A lone phenylalanine sits among three methionines on the surface of a fungal SCP2 domain-containing protein. It is the only aromatic residue in a largely helical site, where oily side chains lie beside polar ones. Here we compare a series of mutants of an 82-residue minibinder directed at that site. All structures and binding effects described are predicted by computer, with none measured at the bench.

Target sequence: MPDLKVEGVESSVIFEMIATEFEKMPEAEKKAQMKKVNGIFQLNVKGSSGKEGQWTIDFKKEGKVYKGPAKPKADVIINMEDKVFKDLADGKLNGQKAFMSGKLKVKGNMMLATKLDVLLKGAKAKL

Starting binder sequence: MTRREKGERFYRRVWRRAAEQAKRENGVSEEKVKRKEREFERWLKRFLASPEFTGHPELTDEEFFRYYEKAVAWDSLFILAQ

The binder meets the target mainly through helix 4, which runs from the target's Phe99 and Met100 to its Met110, Met111 and Thr114. The binder's Asn26, in helix 1, and Val28, in the following loop, also reach Met111. Each mutant is built on and compared with the parent sequence, meaning the best design so far.

## Mutant 1: D75K

D75K is predicted to bind far more weakly. In the parent sequence, Asp75 on helix 4 rests against the target's Gln96 and hydrogen bonds to it. Lysine reverses the charge and cannot accept a hydrogen bond, which may matter in this background, but the mutant has no reliable bound structure to inspect. Asp75 stays.

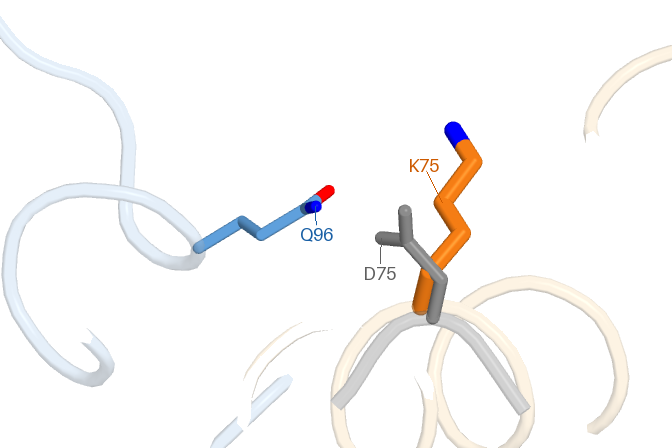
D75K beside the target's Gln96, with the old side chain in gray, the new one in orange and target residues in blue. Dashes in these pictures mark polar contacts in a single prediction; the discussion ignores those that don't recur across predictions.

## Mutant 2: L77Q

With L77Q, predicted binding is greatly reduced. The binder's Leu77, on helix 4, lies against the target's Met110 and Met111. Glutamine is similar in size but polar, and its amide probably finds little to replace water between two methionines. The binder can no longer be placed with confidence, and leucine is retained.

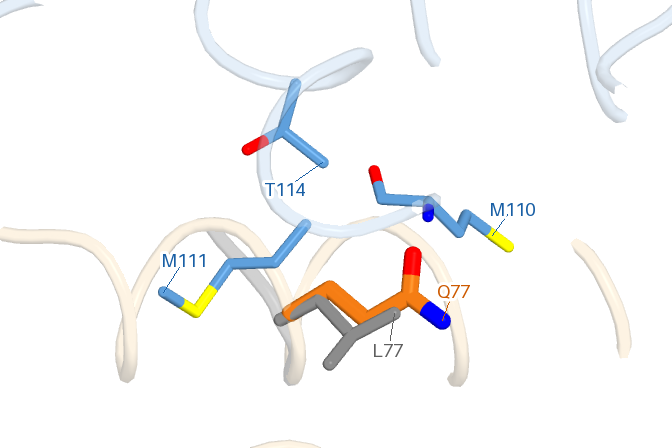
L77Q laid onto the parent's pose, with the target's Met110, Met111 and Thr114.

## Mutant 3: Y67K+F78Q

Y67K+F78Q is predicted to bind better and becomes the parent sequence. On helix 4, Tyr67 leans on the target's Met100, whereas lysine only grazes it. Phe78 contacts the target's Thr114, and glutamine keeps that contact while adding a hydrogen bond to the threonine's backbone. An amide plausibly suits this polar spot better than a phenyl ring, although either mutation could account for the gain.

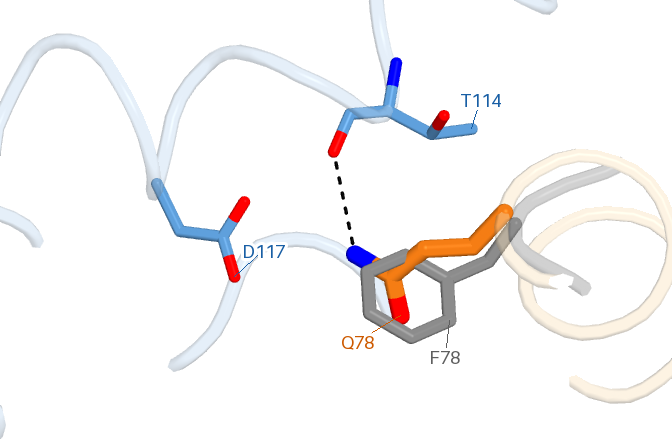
F78Q with the target's Thr114 and Asp117.

## Mutant 4: N26M+A81H

Predicted binding falls sharply with N26M+A81H, and neither mutation is kept. The binder's Asn26 hydrogen bonds to the target's Asn109 and, like Ala81 near the end of helix 4, touches the target's Met111. Methionine gives up the amide, while histidine needs far more room than alanine. Either could explain why no dependable complex emerges.

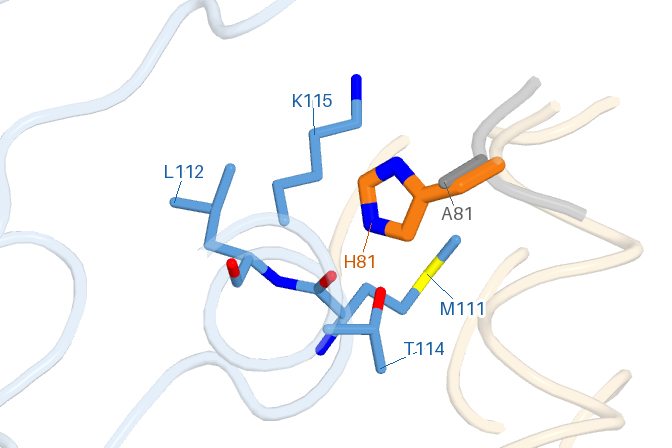
A81H with the target's Met111, Leu112, Thr114 and Lys115.

## Mutant 5: K70V+L80Q

K70V+L80Q is predicted to bind much worse. In the parent sequence, Lys70 lies along the target's Phe99 and Met100, while Leu80, also on helix 4, just brushes the target's Met111. Valine is shorter than lysine and less comfortable in a helix, so lost reach is one possible cause. The mutant's placement is uncertain, and the pair is dropped.

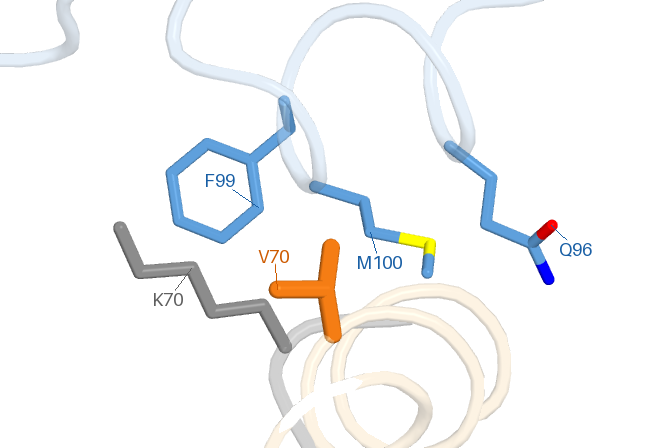
K70V overlaid on the parent's pose, near the target's Gln96, Phe99 and Met100.

## Mutant 6: K70L+L80E

For K70L+L80E, predicted binding is also greatly reduced, so the parent sequence stands. Leucine is oily and favors helices, yet putting it opposite the target's Phe99 and Met100 yields no convincing complex here. Both this mutant and the previous one also make the binder's Leu80 polar, so the losses cannot be pinned on position 70 alone.

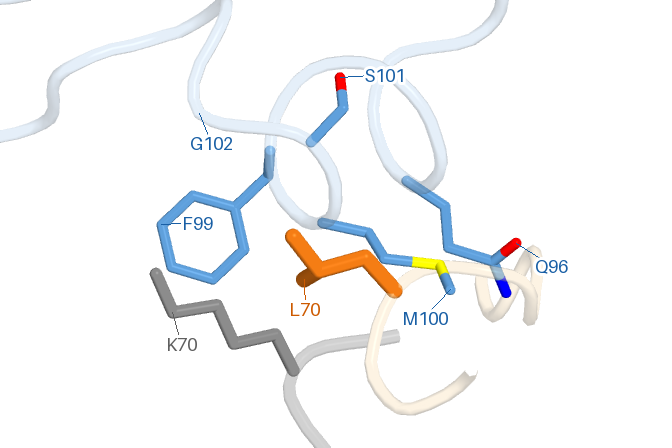
K70L laid onto the parent's pose, with the target's Gln96, Phe99, Met100, Ser101 and Gly102.

## Mutant 7: Q21L+W74Y

Q21L+W74Y is predicted to bind more weakly and is set aside. The binder's Trp74, central to helix 4, contacts the target's Gly95, Gln96, Phe99, Leu104, Met110, Ala113 and Thr114. Tyrosine keeps much of this but misses Leu104 and Ala113, suggesting that its smaller ring fills the space less well. On helix 1, Q21L also removes a glancing contact with the target's Met110, which may contribute.

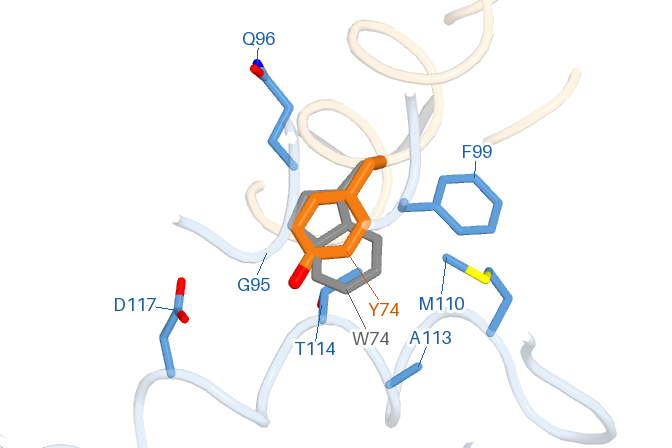
W74Y among the target's Gly95, Gln96, Phe99, Met110, Ala113, Thr114 and Asp117.

## Mutant 8: K67G+L77P

K67G+L77P strongly reduces predicted binding. The binder's Lys67 has only a faint contact with the target's Met100 to lose, but Leu77 sits against the target's Met110 and Met111. Glycine also loosens helices, and proline interrupts their backbone hydrogen bonds, so helix 4 itself may suffer. No trustworthy pose results, and both mutations are discarded.

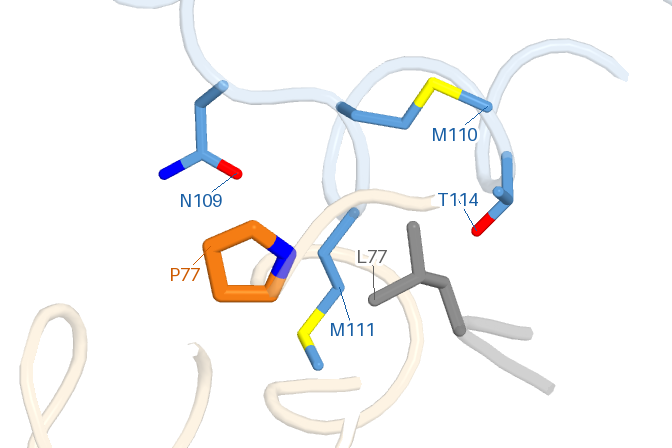
L77P superimposed on the parent's pose, with the target's Asn109, Met110, Met111 and Thr114.

## Mutant 9: A81P

The A81P mutant is predicted to bind far worse. The binder's Ala81 sets its methyl group against the target's Met111, and with proline there the bound arrangement becomes uncertain. Proline is compact, but its ring restricts the backbone and may distort the last turn of helix 4. Alanine remains.

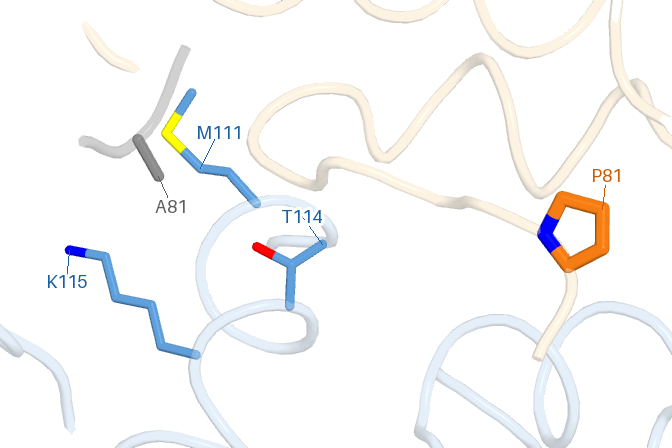
A81P laid onto the parent's pose, beside the target's Met111, Thr114 and Lys115.

## Mutant 10: K70R+W74T

With K70R+W74T, the binder is predicted to bind much more weakly. Arginine preserves the charge and long reach of the binder's Lys70, beside the target's Phe99 and Met100. Threonine, however, offers little of Trp74's broad surface. That makes W74T the likelier reason no clear binding mode remains, though the pair does not isolate it. The parent sequence is kept.

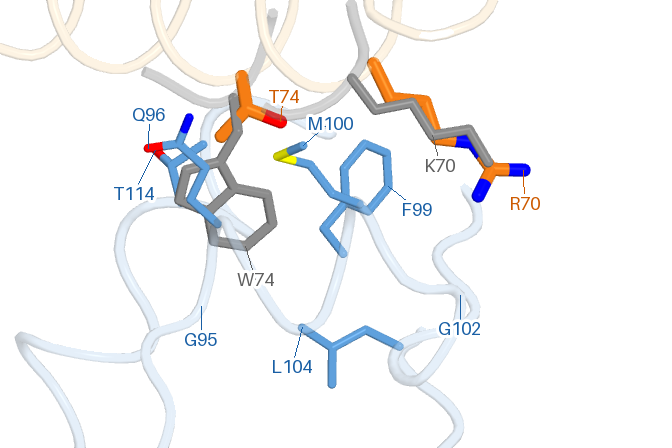
W74T and K70R with the target's Gly95, Gln96, Phe99, Met100, Gly102, Leu104 and Thr114.

## Mutant 11: D75K

On the current parent sequence, D75K improves predicted binding and is carried forward. The binder's Asp75 hydrogen bond to the target's Gln96 disappears, and lysine hardly reaches that residue. Instead, Gln96 bonds to the backbone of the binder's Ala71. Meanwhile, the binder's Gln78 loses its bond to the backbone of the target's Thr114.

These exchanges do not obviously explain the gain. The same mutation fares very badly in mutant 1, which differs only in lacking Y67K+F78Q, so its predicted effect depends on the surrounding sequence.

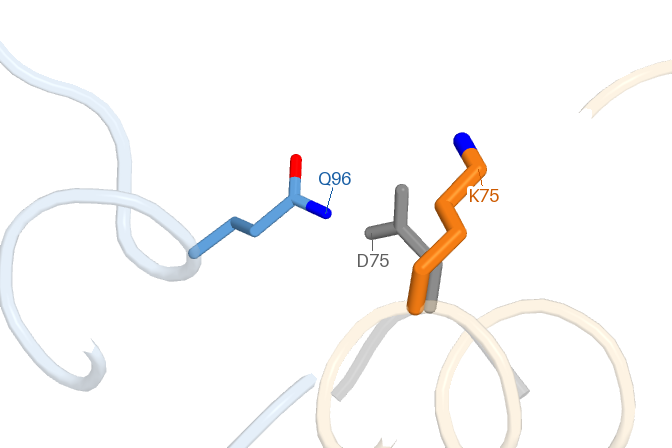
D75K next to the target's Gln96.

## Mutant 12: A22F+A81L

Predicted binding is much reduced for A22F+A81L. Both binder alanines face the target's Met111, Ala22 lightly from helix 1 and Ala81 more closely from helix 4. Larger oily side chains might seem a good match for methionine, but together they may crowd it. There is no reliable complex to confirm this, and the alanines stay.

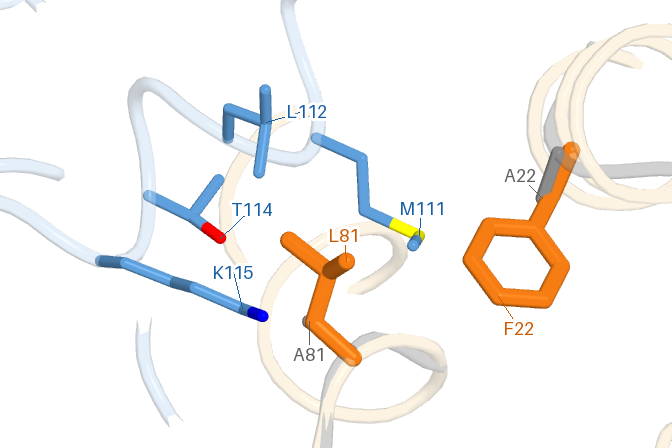
A81L and A22F overlaid on the parent's pose, with the target's Met111, Leu112, Thr114 and Lys115.

## Mutant 13: W74N+A81S

W74N+A81S is predicted to bind far more weakly and is not retained. Asparagine is too short to span the target's Phe99, Leu104 and Met110 as the binder's Trp74 does, and serine adds a hydroxyl where Ala81 meets the target's Met111. Both mutations trade nonpolar surface for polar groups, a likely reason the binder finds no well-defined position.

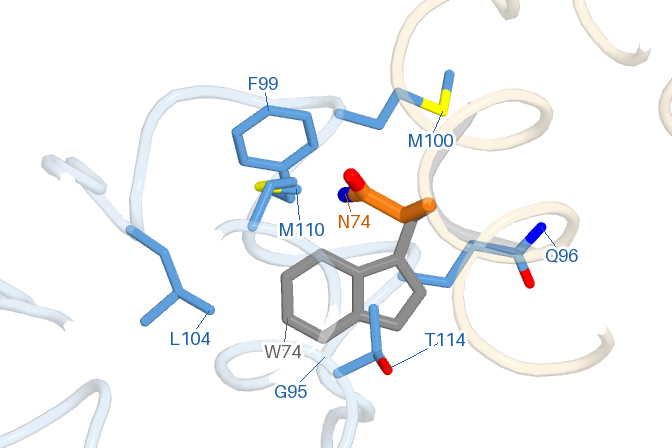
W74N laid onto the parent's pose, among the target's Gly95, Gln96, Phe99, Met100, Leu104, Met110 and Thr114.

## Mutant 14: K75F+L77I

K75F+L77I brings a large reduction in predicted binding. The binder's Lys75 only skims the target's Gln96, so phenylalanine there could be left exposed. Isoleucine branches closer to the backbone than Leu77 and may fit the target's Met110 and Met111 less well. Without a credible pose, both explanations remain open, and the parent sequence is unchanged.

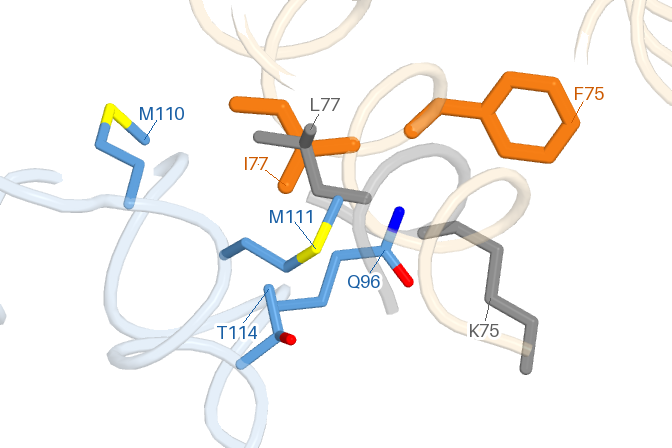
L77I and K75F with the target's Gln96, Met110, Met111 and Thr114.

## Mutant 15: A81V

A81V is predicted to bind worse. Valine preserves the binder's contact with the target's Met111 and also reaches its Lys115, so the contacts alone do not explain the decline. A branched side chain may be slightly too bulky here, or less favorable to the helix. Position 81 keeps its alanine.

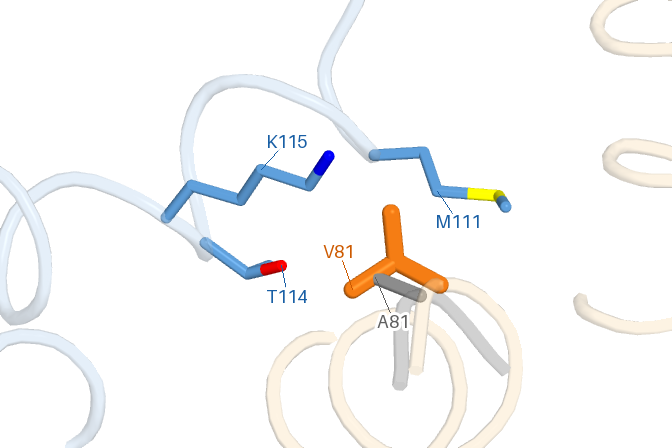
A81V beside the target's Met111, Thr114 and Lys115.

## Mutant 16: F64L+A71G

F64L+A71G is predicted to bind more tightly, making it the new parent sequence. Position 64, on helix 4, has no persistent target contact with either side chain. At position 71, glycine gives up alanine's packing against the target's Gln96 and Met100 but keeps the backbone hydrogen bond to Gln96. Elsewhere, the binder's Gln78 gains a hydrogen bond to the target's Asp117, and the binder's Lys67 loses contact with Met100.

Removing a methyl group may let the helix settle differently, though F64L could equally act from within the binder.

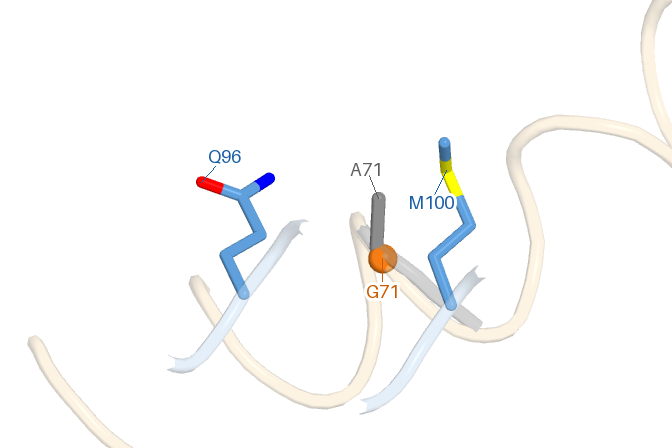
A71G with the target's Gln96 and Met100.

## Mutant 17: L77A+Q78E

Predicted binding is reduced with L77A+Q78E. Alanine at binder position 77 still touches the target's Met110 but no longer reaches Met111. Glutamate at position 78 stays against the target's Thr114, yet replaces the hydrogen bond to Asp117 with a close pairing of negative charges. Both changes plausibly hurt, even though the binder's Lys70 regains contact with the target's Met100. Neither is kept.

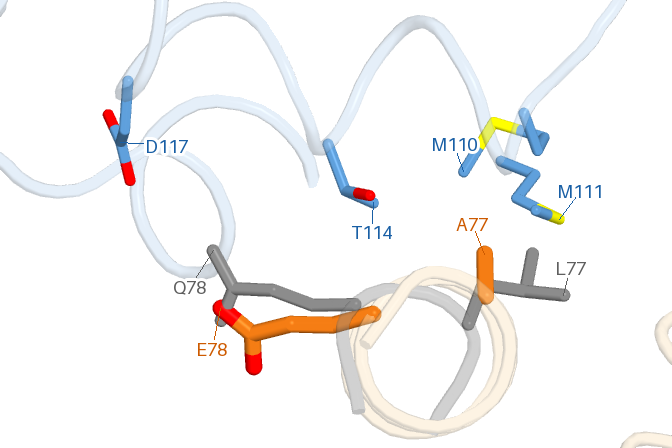
L77A and Q78E with the target's Met110, Met111, Thr114 and Asp117.

## Mutant 18: Y68G

The Y68G mutant is predicted to bind more weakly. Tyr68, on helix 4, rests on the target's Met100, while glycine makes no lasting target contact. With binder positions 67 and 71 no longer packing there, the tyrosine may be important cover for that methionine. Added backbone flexibility could also play a part, and Tyr68 stays.

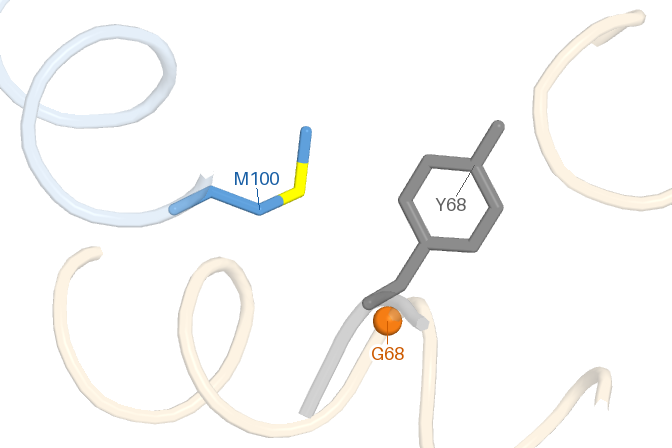
Y68G opposite the target's Met100.

## Mutant 19: W74S

W74S severely reduces predicted binding and is discarded. Serine's small polar side chain replaces the binder ring that stretches from the target's Gly95 and Phe99 across to Ala113 and Thr114, and no confident complex remains. As a single mutation, it shows most directly how much the modelled interface depends on Trp74.

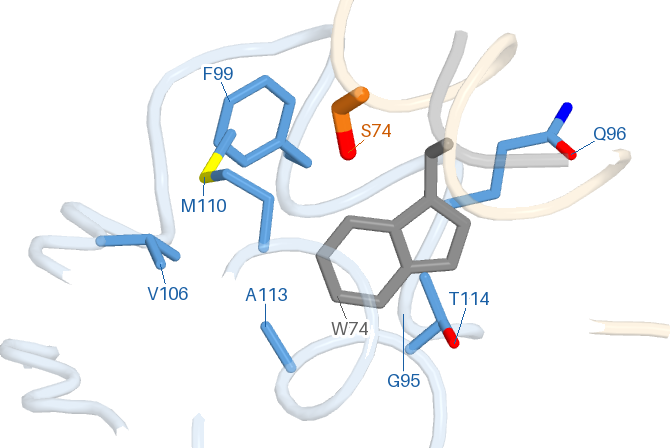
W74S among the target's Gly95, Gln96, Phe99, Val106, Met110, Ala113 and Thr114.

## The final design and what the target wants

The best of the series is mutant 16, which carries F64L+Y67K+A71G+D75K+F78Q relative to the start. It is predicted to bind far better than the starting binder, and its interface is modelled with confidence.

Final binder sequence: MTRREKGERFYRRVWRRAAEQAKRENGVSEEKVKRKEREFERWLKRFLASPEFTGHPELTDEELFRKYEKGVAWKSLQILAQ

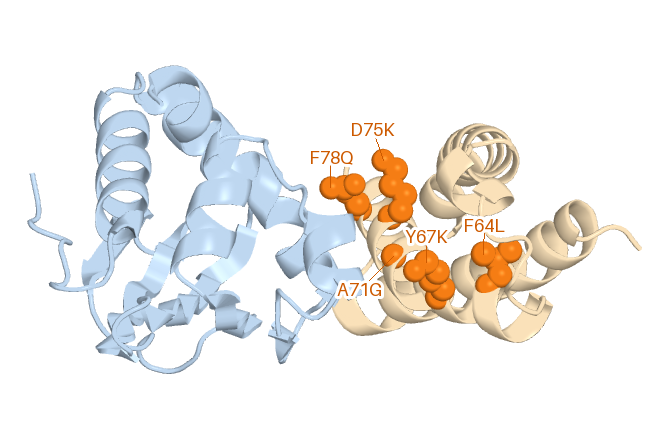
The whole final complex, with the target in pale blue, the binder in pale orange and side chains that differ from the start as orange spheres.

The predictions favor a helix with a hydrophobic center: tryptophan at binder position 74, spanning the target's Phe99 and Met110, and leucine at 77, against the target's Met110 and Met111. On either side, they favor tyrosine at 68 to cover the target's Met100 and a small alanine at 81 beside Met111. The binder's Lys70 on the target's Phe99 and its Asn26 bonded to the target's Asn109 also look worth keeping, though they are only mutated in pairs.

At the polar margins, the favored design places a neutral glutamine at binder position 78, near the target's Thr114 and Asp117, and meets the target's Gln96 through the backbone of Gly71. Both arrive with partner mutations, so their individual value is uncertain. Lysine at 75 helps only once Y67K+F78Q is present.

The predictions argue against shrinking Trp74, making Leu77 polar, stripping away Tyr68, or putting proline or a bulkier residue at 81. More tentatively, they also disfavor a negative charge facing the target's Asp117.